The starting design was a 74-residue helical minibinder set against FbpC, the ATP-binding protein of a bacterial Fe(3+) import system.

Target sequence: MNHTIEVKNVYKSFKNIEVLHDVSLQADKGSICGIIGRNGSGKTVLFKCICGFLQTDRGEIQIEGKAVGRDKSTLSNLGIIIESPGFLRHYSGYKNLGFLMGLNGKPDREKINDVLDLVGLAEQKNKKVGKYSMGMRQRLGIAQAIMEDQNILILDEPMNGLDNQGVEDMRQLLLKLKEKGNTILLASHNQEDIRQLCDSVYEMDLGRIQRK

Starting binder sequence: DELAELLRFARFLKSNLPIRGLRDEDPDSFIGKMRRRIDRWERAFEDGDMSEEVREKVKDEAEEMLDMLEERMR

All structures and binding outcomes reported here came from calculation, and none was measured. Helix 1 of the binder supplied much of the interface, running from target L88 and R89, past L100 and L103, to a hydrophobic patch formed by F53, L78 and I80. Helix 3 covered target Y91, K95 and F99. Salt bridges joined binder R20 to target E148 and binder E70 to target K95. Each candidate was made from, and compared with, the best design up to that point, termed the parent. All mutations were in the binder.

The first candidate carried N16->H in helix 1, where the asparagine only grazed target L100, L103 and Q144. The predicted effect was positive, and the mutation was kept. H16 rested against target L100 and hydrogen-bonded to Q144, while binder I19 and R20 gained hydrogen bonds to the target backbone. The larger, still polar ring probably suited a site that mixes aliphatic and polar groups.

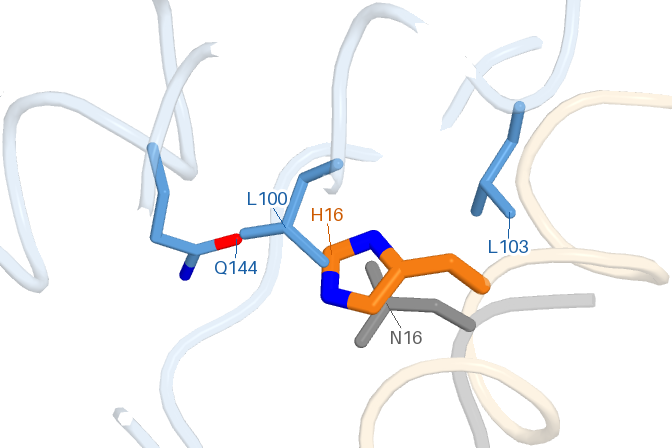
N16->H is shown with target L100, L103 and Q144, with the old side chain in gray, the new one in orange and target residues in blue. Here and below, any dashes link polar atoms that lie close in one sampled model; the text counts only contacts that most of the models share.

In helix 3, L69->M replaced a leucine that lay against target F99. The mutation was predicted to be neutral, and the parent was retained. Methionine made the same contact, suggesting that either hydrophobic side chain could cover this ring. Binder R23 lost a hydrogen bond to the backbone of target K72 at no evident cost.

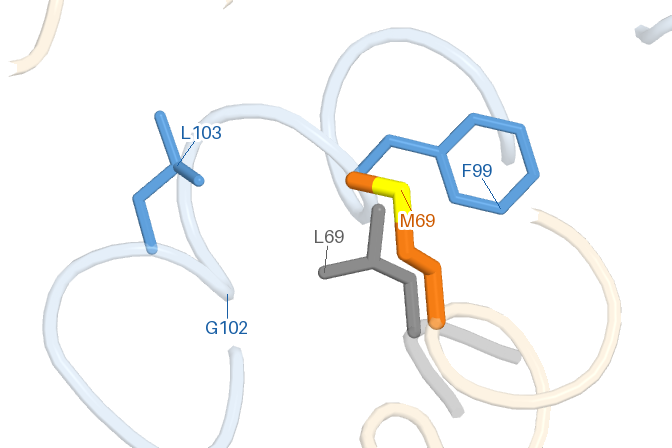
L69->M is shown beside target F99, G102 and L103.

E25->L altered the loop after helix 1, where the glutamate made only marginal contact with target K72. The calculation disfavored it, and it was dropped. L25 found no lasting partner, and binder I19 gained target L75 but lost F53 and L78. Removing a negative charge near the lysine may have shifted the loop and the adjoining helix end, although the link was indirect.

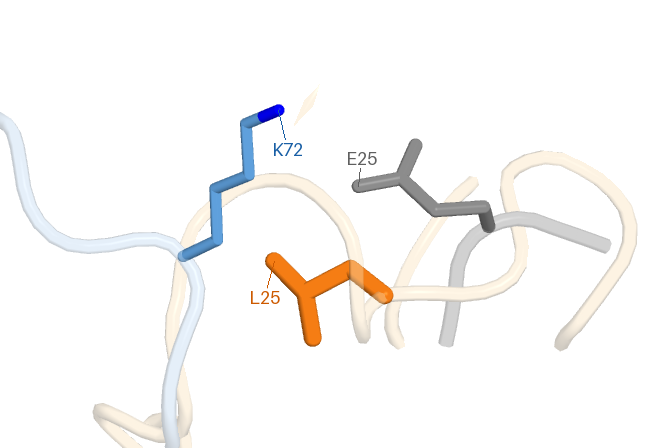
E25->L is shown near target K72.

The mutation P18->H replaced a helix 1 proline that brushed target L75. It was predicted to stabilize the complex by a large margin, and this candidate became the parent. H18 hydrogen-bonded to the backbone of target C51 and lay against G52 and F53. Nearby, binder H16 switched its hydrogen bond from target Q144 to E148 and reached L103. The gain plausibly came from engaging a little-used surface, and removing a proline may also have eased the helix.

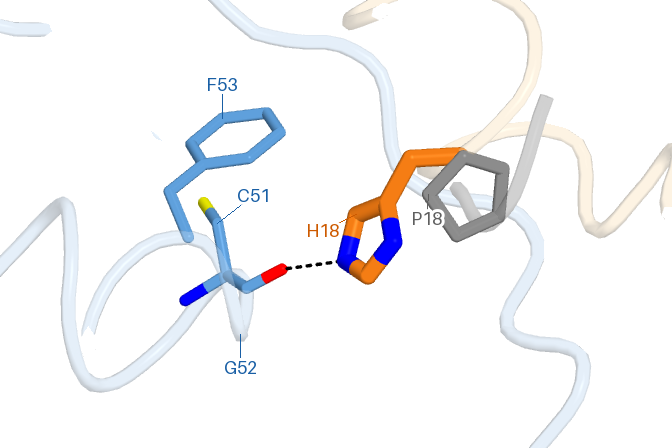
P18->H is shown against target C51, G52 and F53.

I19->G removed the neighboring side chain, which had sat among target C51, F53, L78 and I80. This was expected to reduce affinity and was not adopted. Glycine made only a main-chain hydrogen bond with target L78, which apparently could not compensate for leaving the hydrophobic patch uncovered. Its flexibility may also have loosened the helix.

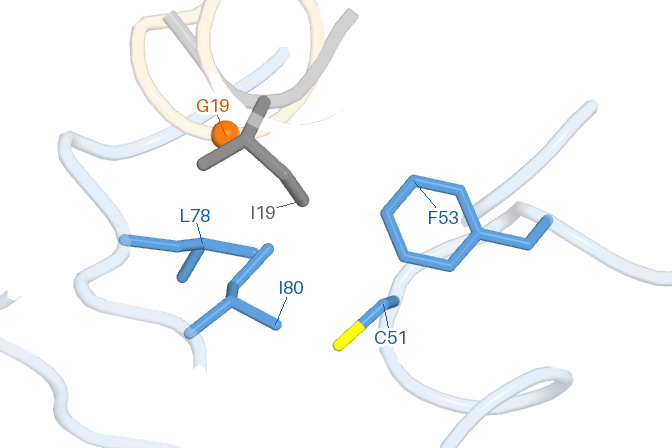
I19->G is shown among target C51, F53, L78 and I80.

One helical turn earlier, S15->F enlarged a serine that touched target F53. The predicted effect was negative, so serine stayed. The phenylalanine contacted F53 without adding partners, while binder H16 exchanged its hydrogen bond to target E148 for one to Q144 and binder R20 lost its packing against E148. The bulky ring may have nudged helix 1 out of position.

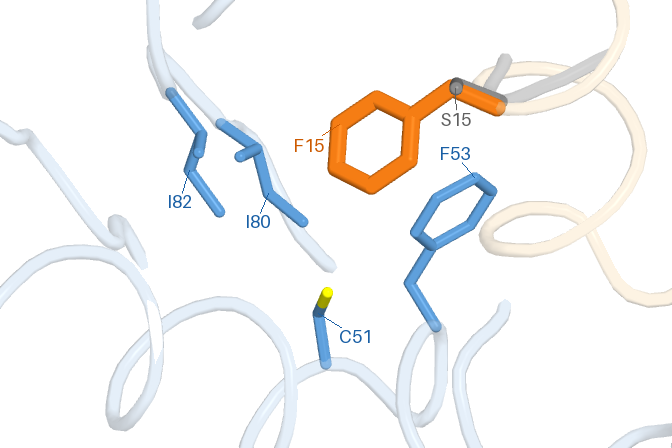
S15->F is shown with target C51, F53, I80 and I82.

F9->L changed a phenylalanine early in helix 1 that contacted both target L88 and F99. The mutation was predicted to be strongly deleterious and was rejected. Leucine kept the L88 contact but no longer reached F99. Hydrophobicity alone thus seemed insufficient, and the size and flat face of the ring probably mattered.

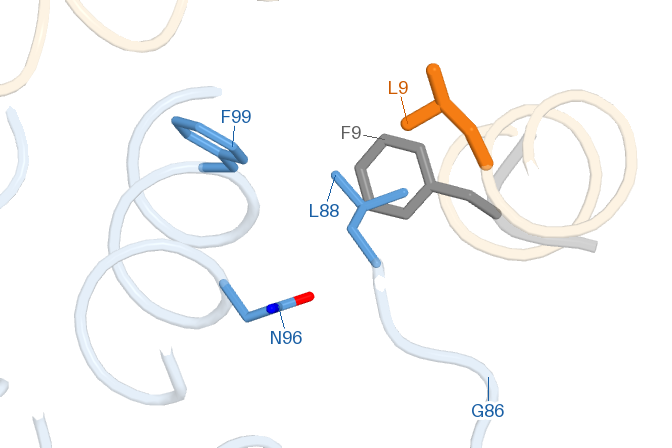
F9->L is shown with target G86, L88, N96 and F99.

F9->I put a beta-branched residue in place of the same ring between target L88 and F99. It was predicted to destabilize the complex, and the parent kept F9. Isoleucine touched only L88. In addition, binder F12 lost target P85 and binder H16 lost L103 and E148, although binder M73 gained target P107. The result again suggested a need for the ring, but the contacts did not explain why leucine had cost more.

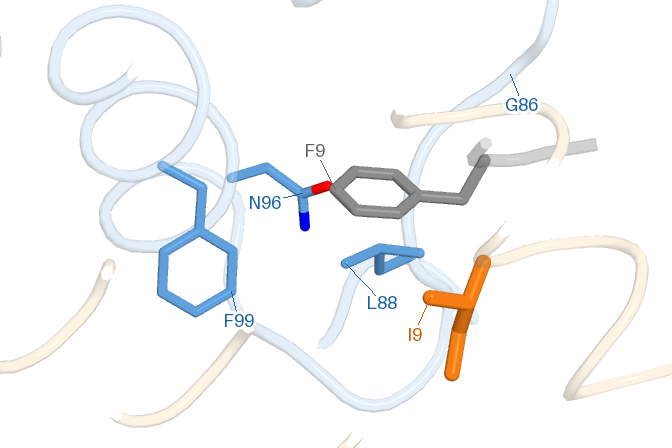
F9->I is shown with target G86, L88, N96 and F99.

S15->P placed proline at the serine adjoining target F53. This candidate was disfavored by the calculation and set aside. Proline preserved the F53 contact, but its neighbors rearranged: binder F12 lost target Q144, and binder H16 left L103 and E148 while gaining I80. Because proline lacks the amide hydrogen needed for helical hydrogen bonding, local distortion was a likely cause.

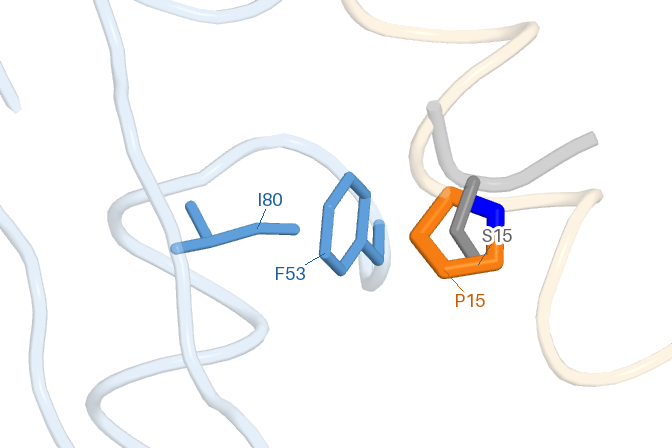
S15->P is shown beside target F53 and I80.

F12->M exchanged a helix 1 ring that lay across target P85, G86, F87, L100 and Q144. No appreciable change in affinity was predicted, and the parent stood. Methionine retained all of these contacts except Q144. Unlike position 9, this site did not appear to require an aromatic residue.

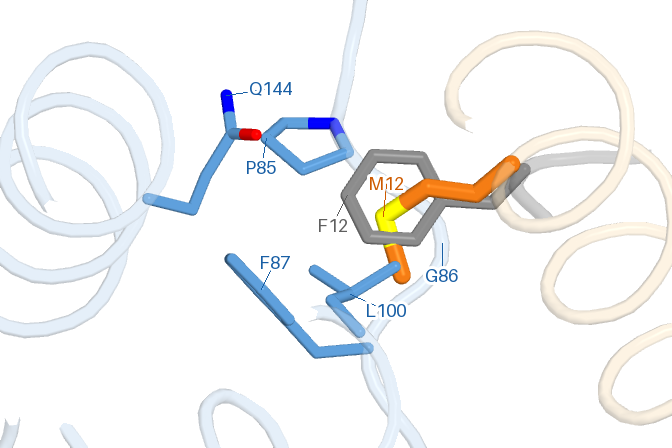
F12->M is shown with target P85, G86, F87, L100 and Q144.

The next candidate combined F12->N, I19->L and L66->I. In the parent, F12 covered target P85 to F87, L100 and Q144, I19 occupied the patch around target F53, and L66 in helix 3 touched target L88, Y91 and F99. The combination was predicted to be beneficial, and all three mutations were carried forward.

N12 hydrogen-bonded to target Q144 and the backbone of G86. L19 traded target C51 for L75 within the same patch, and I66 kept the partners of L66. Binder F9 left target F99 and gained G86, F87 and L100, which F12 had previously covered. The small amide may have satisfied polar groups while making room for the F9 ring, but the contribution of each mutation could not be separated.

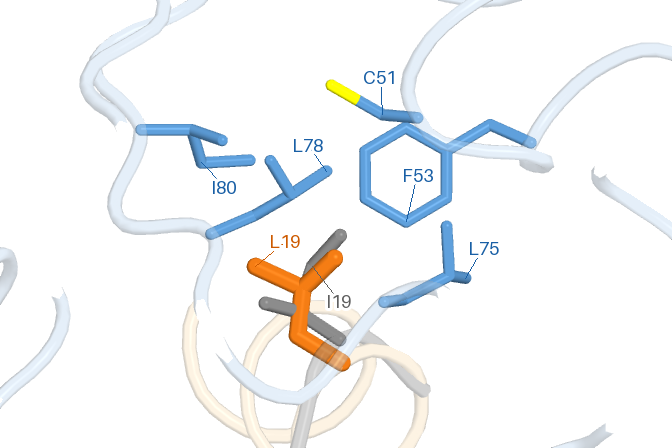
I19->L is shown among target C51, F53, L75, L78 and I80.

S15->T added a methyl group to the serine next to target F53. The calculation neither favored nor disfavored it, and it was not retained. Threonine touched both target F53 and I80, whereas binder L19 lost F53 and binder H18 lost a hydrogen bond to the backbone of target G52. These changes may have offset one another, consistent with a site that accommodated small polar residues.

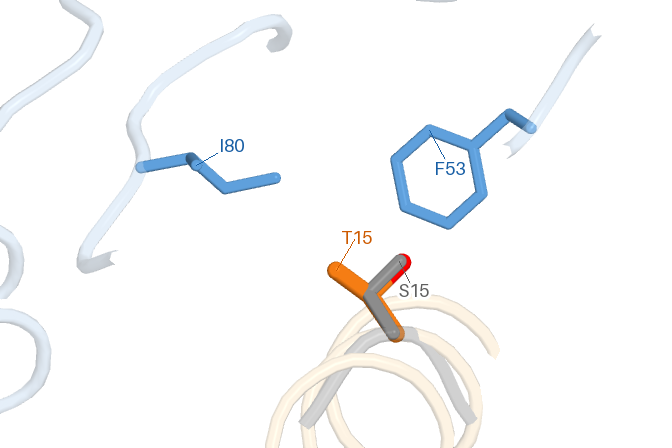
S15->T is shown beside target F53 and I80.

Another candidate combined F9->L, S15->R and R72->S. In the parent, F9 contacted target G86, F87, L88 and L100, S15 touched target F53, and R72 in helix 3 hydrogen-bonded to the backbone of target G102. Together the mutations were expected to reduce affinity sharply, and none was kept.

L9 lost target L100, and S72 gave up the hydrogen bond and only skimmed target F99. R15 lay against target F53 and I80, hydrogen-bonded to the backbone of I82 and formed a salt bridge with E83, but it also approached the positively charged K48. F9->L had been very costly alone in an earlier parent and probably contributed here, while the effects of the other two remained unresolved.

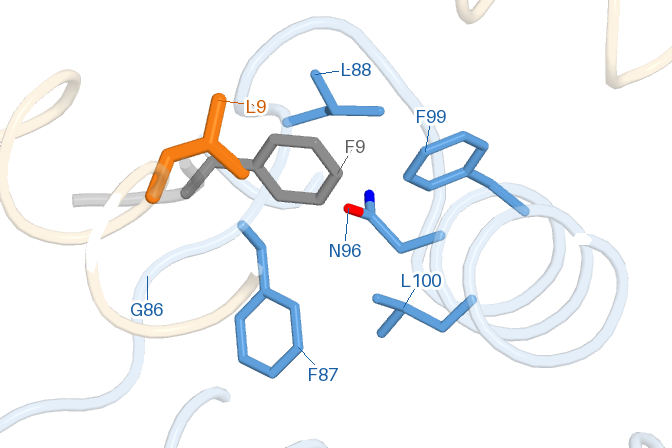
F9->L is shown with target G86, F87, L88, N96, F99 and L100.

Near the start of helix 1, E5->T replaced a glutamate that lay against target R89 and formed a salt bridge with it. The predicted effect was negligible, and E5 remained. Threonine still touched R89, without the charge pairing. A salt bridge at the edge of an interface competes with water, which may explain why this one seemed dispensable.

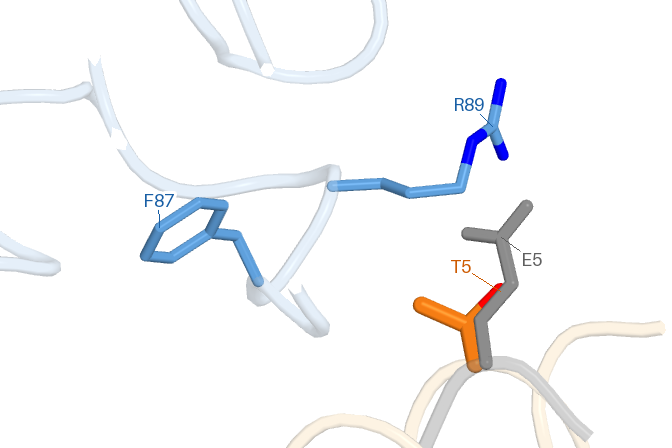
E5->T is shown near target F87 and R89.

E63->D shortened a helix 3 glutamate that had no persistent contact with the target. It was predicted to be neutral and was not adopted. Aspartate likewise stayed clear of the target, presumably leaving little to change, and a new hydrogen bond from the backbone of binder R74 to target K106 brought no evident advantage.

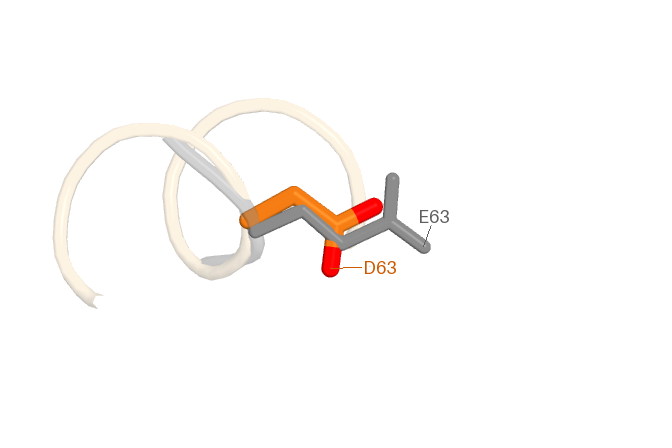
E63->D is shown alone, with no target residue close enough to be drawn.

The best design overall therefore carried F12->N, N16->H, P18->H, I19->L and L66->I. The calculation strongly favored it over the starting design, and its interface was predicted with confidence.

Final binder sequence: DELAELLRFARNLKSHLHLRGLRDEDPDSFIGKMRRRIDRWERAFEDGDMSEEVREKVKDEAEEMIDMLEERMR

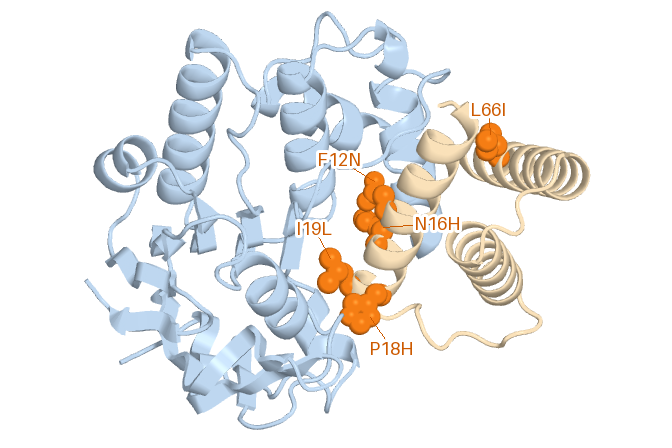
The whole final complex is shown with the target in pale blue, the binder in pale orange and the side chains that differ from the start as orange spheres.

Taken together, the predictions favored a binder whose helix 1 combined hydrophobic anchors with well-placed hydrogen bonds. The anchors were an aromatic ring at position 9, beside target L88, and a sizeable aliphatic residue at position 19, on target F53, L78 and I80. Histidine at position 18, reaching target C51 to F53, gave the largest predicted gain, and histidine at position 16 suited the site around target L100, Q144 and E148. Position 12 accepted phenylalanine or methionine, as well as asparagine within a favored combination, while position 15 did best with serine or threonine. Helix 3 covered target F99 with hydrophobic residues at positions 66, 69 and 73, and conservative changes at 66 and 69 appeared to be tolerated. The mutations tried at positions 5 and 63 made little difference. The calculations argued against leucine or isoleucine at position 9, phenylalanine or proline at 15, glycine at 19, and leucine in place of the loop glutamate at 25.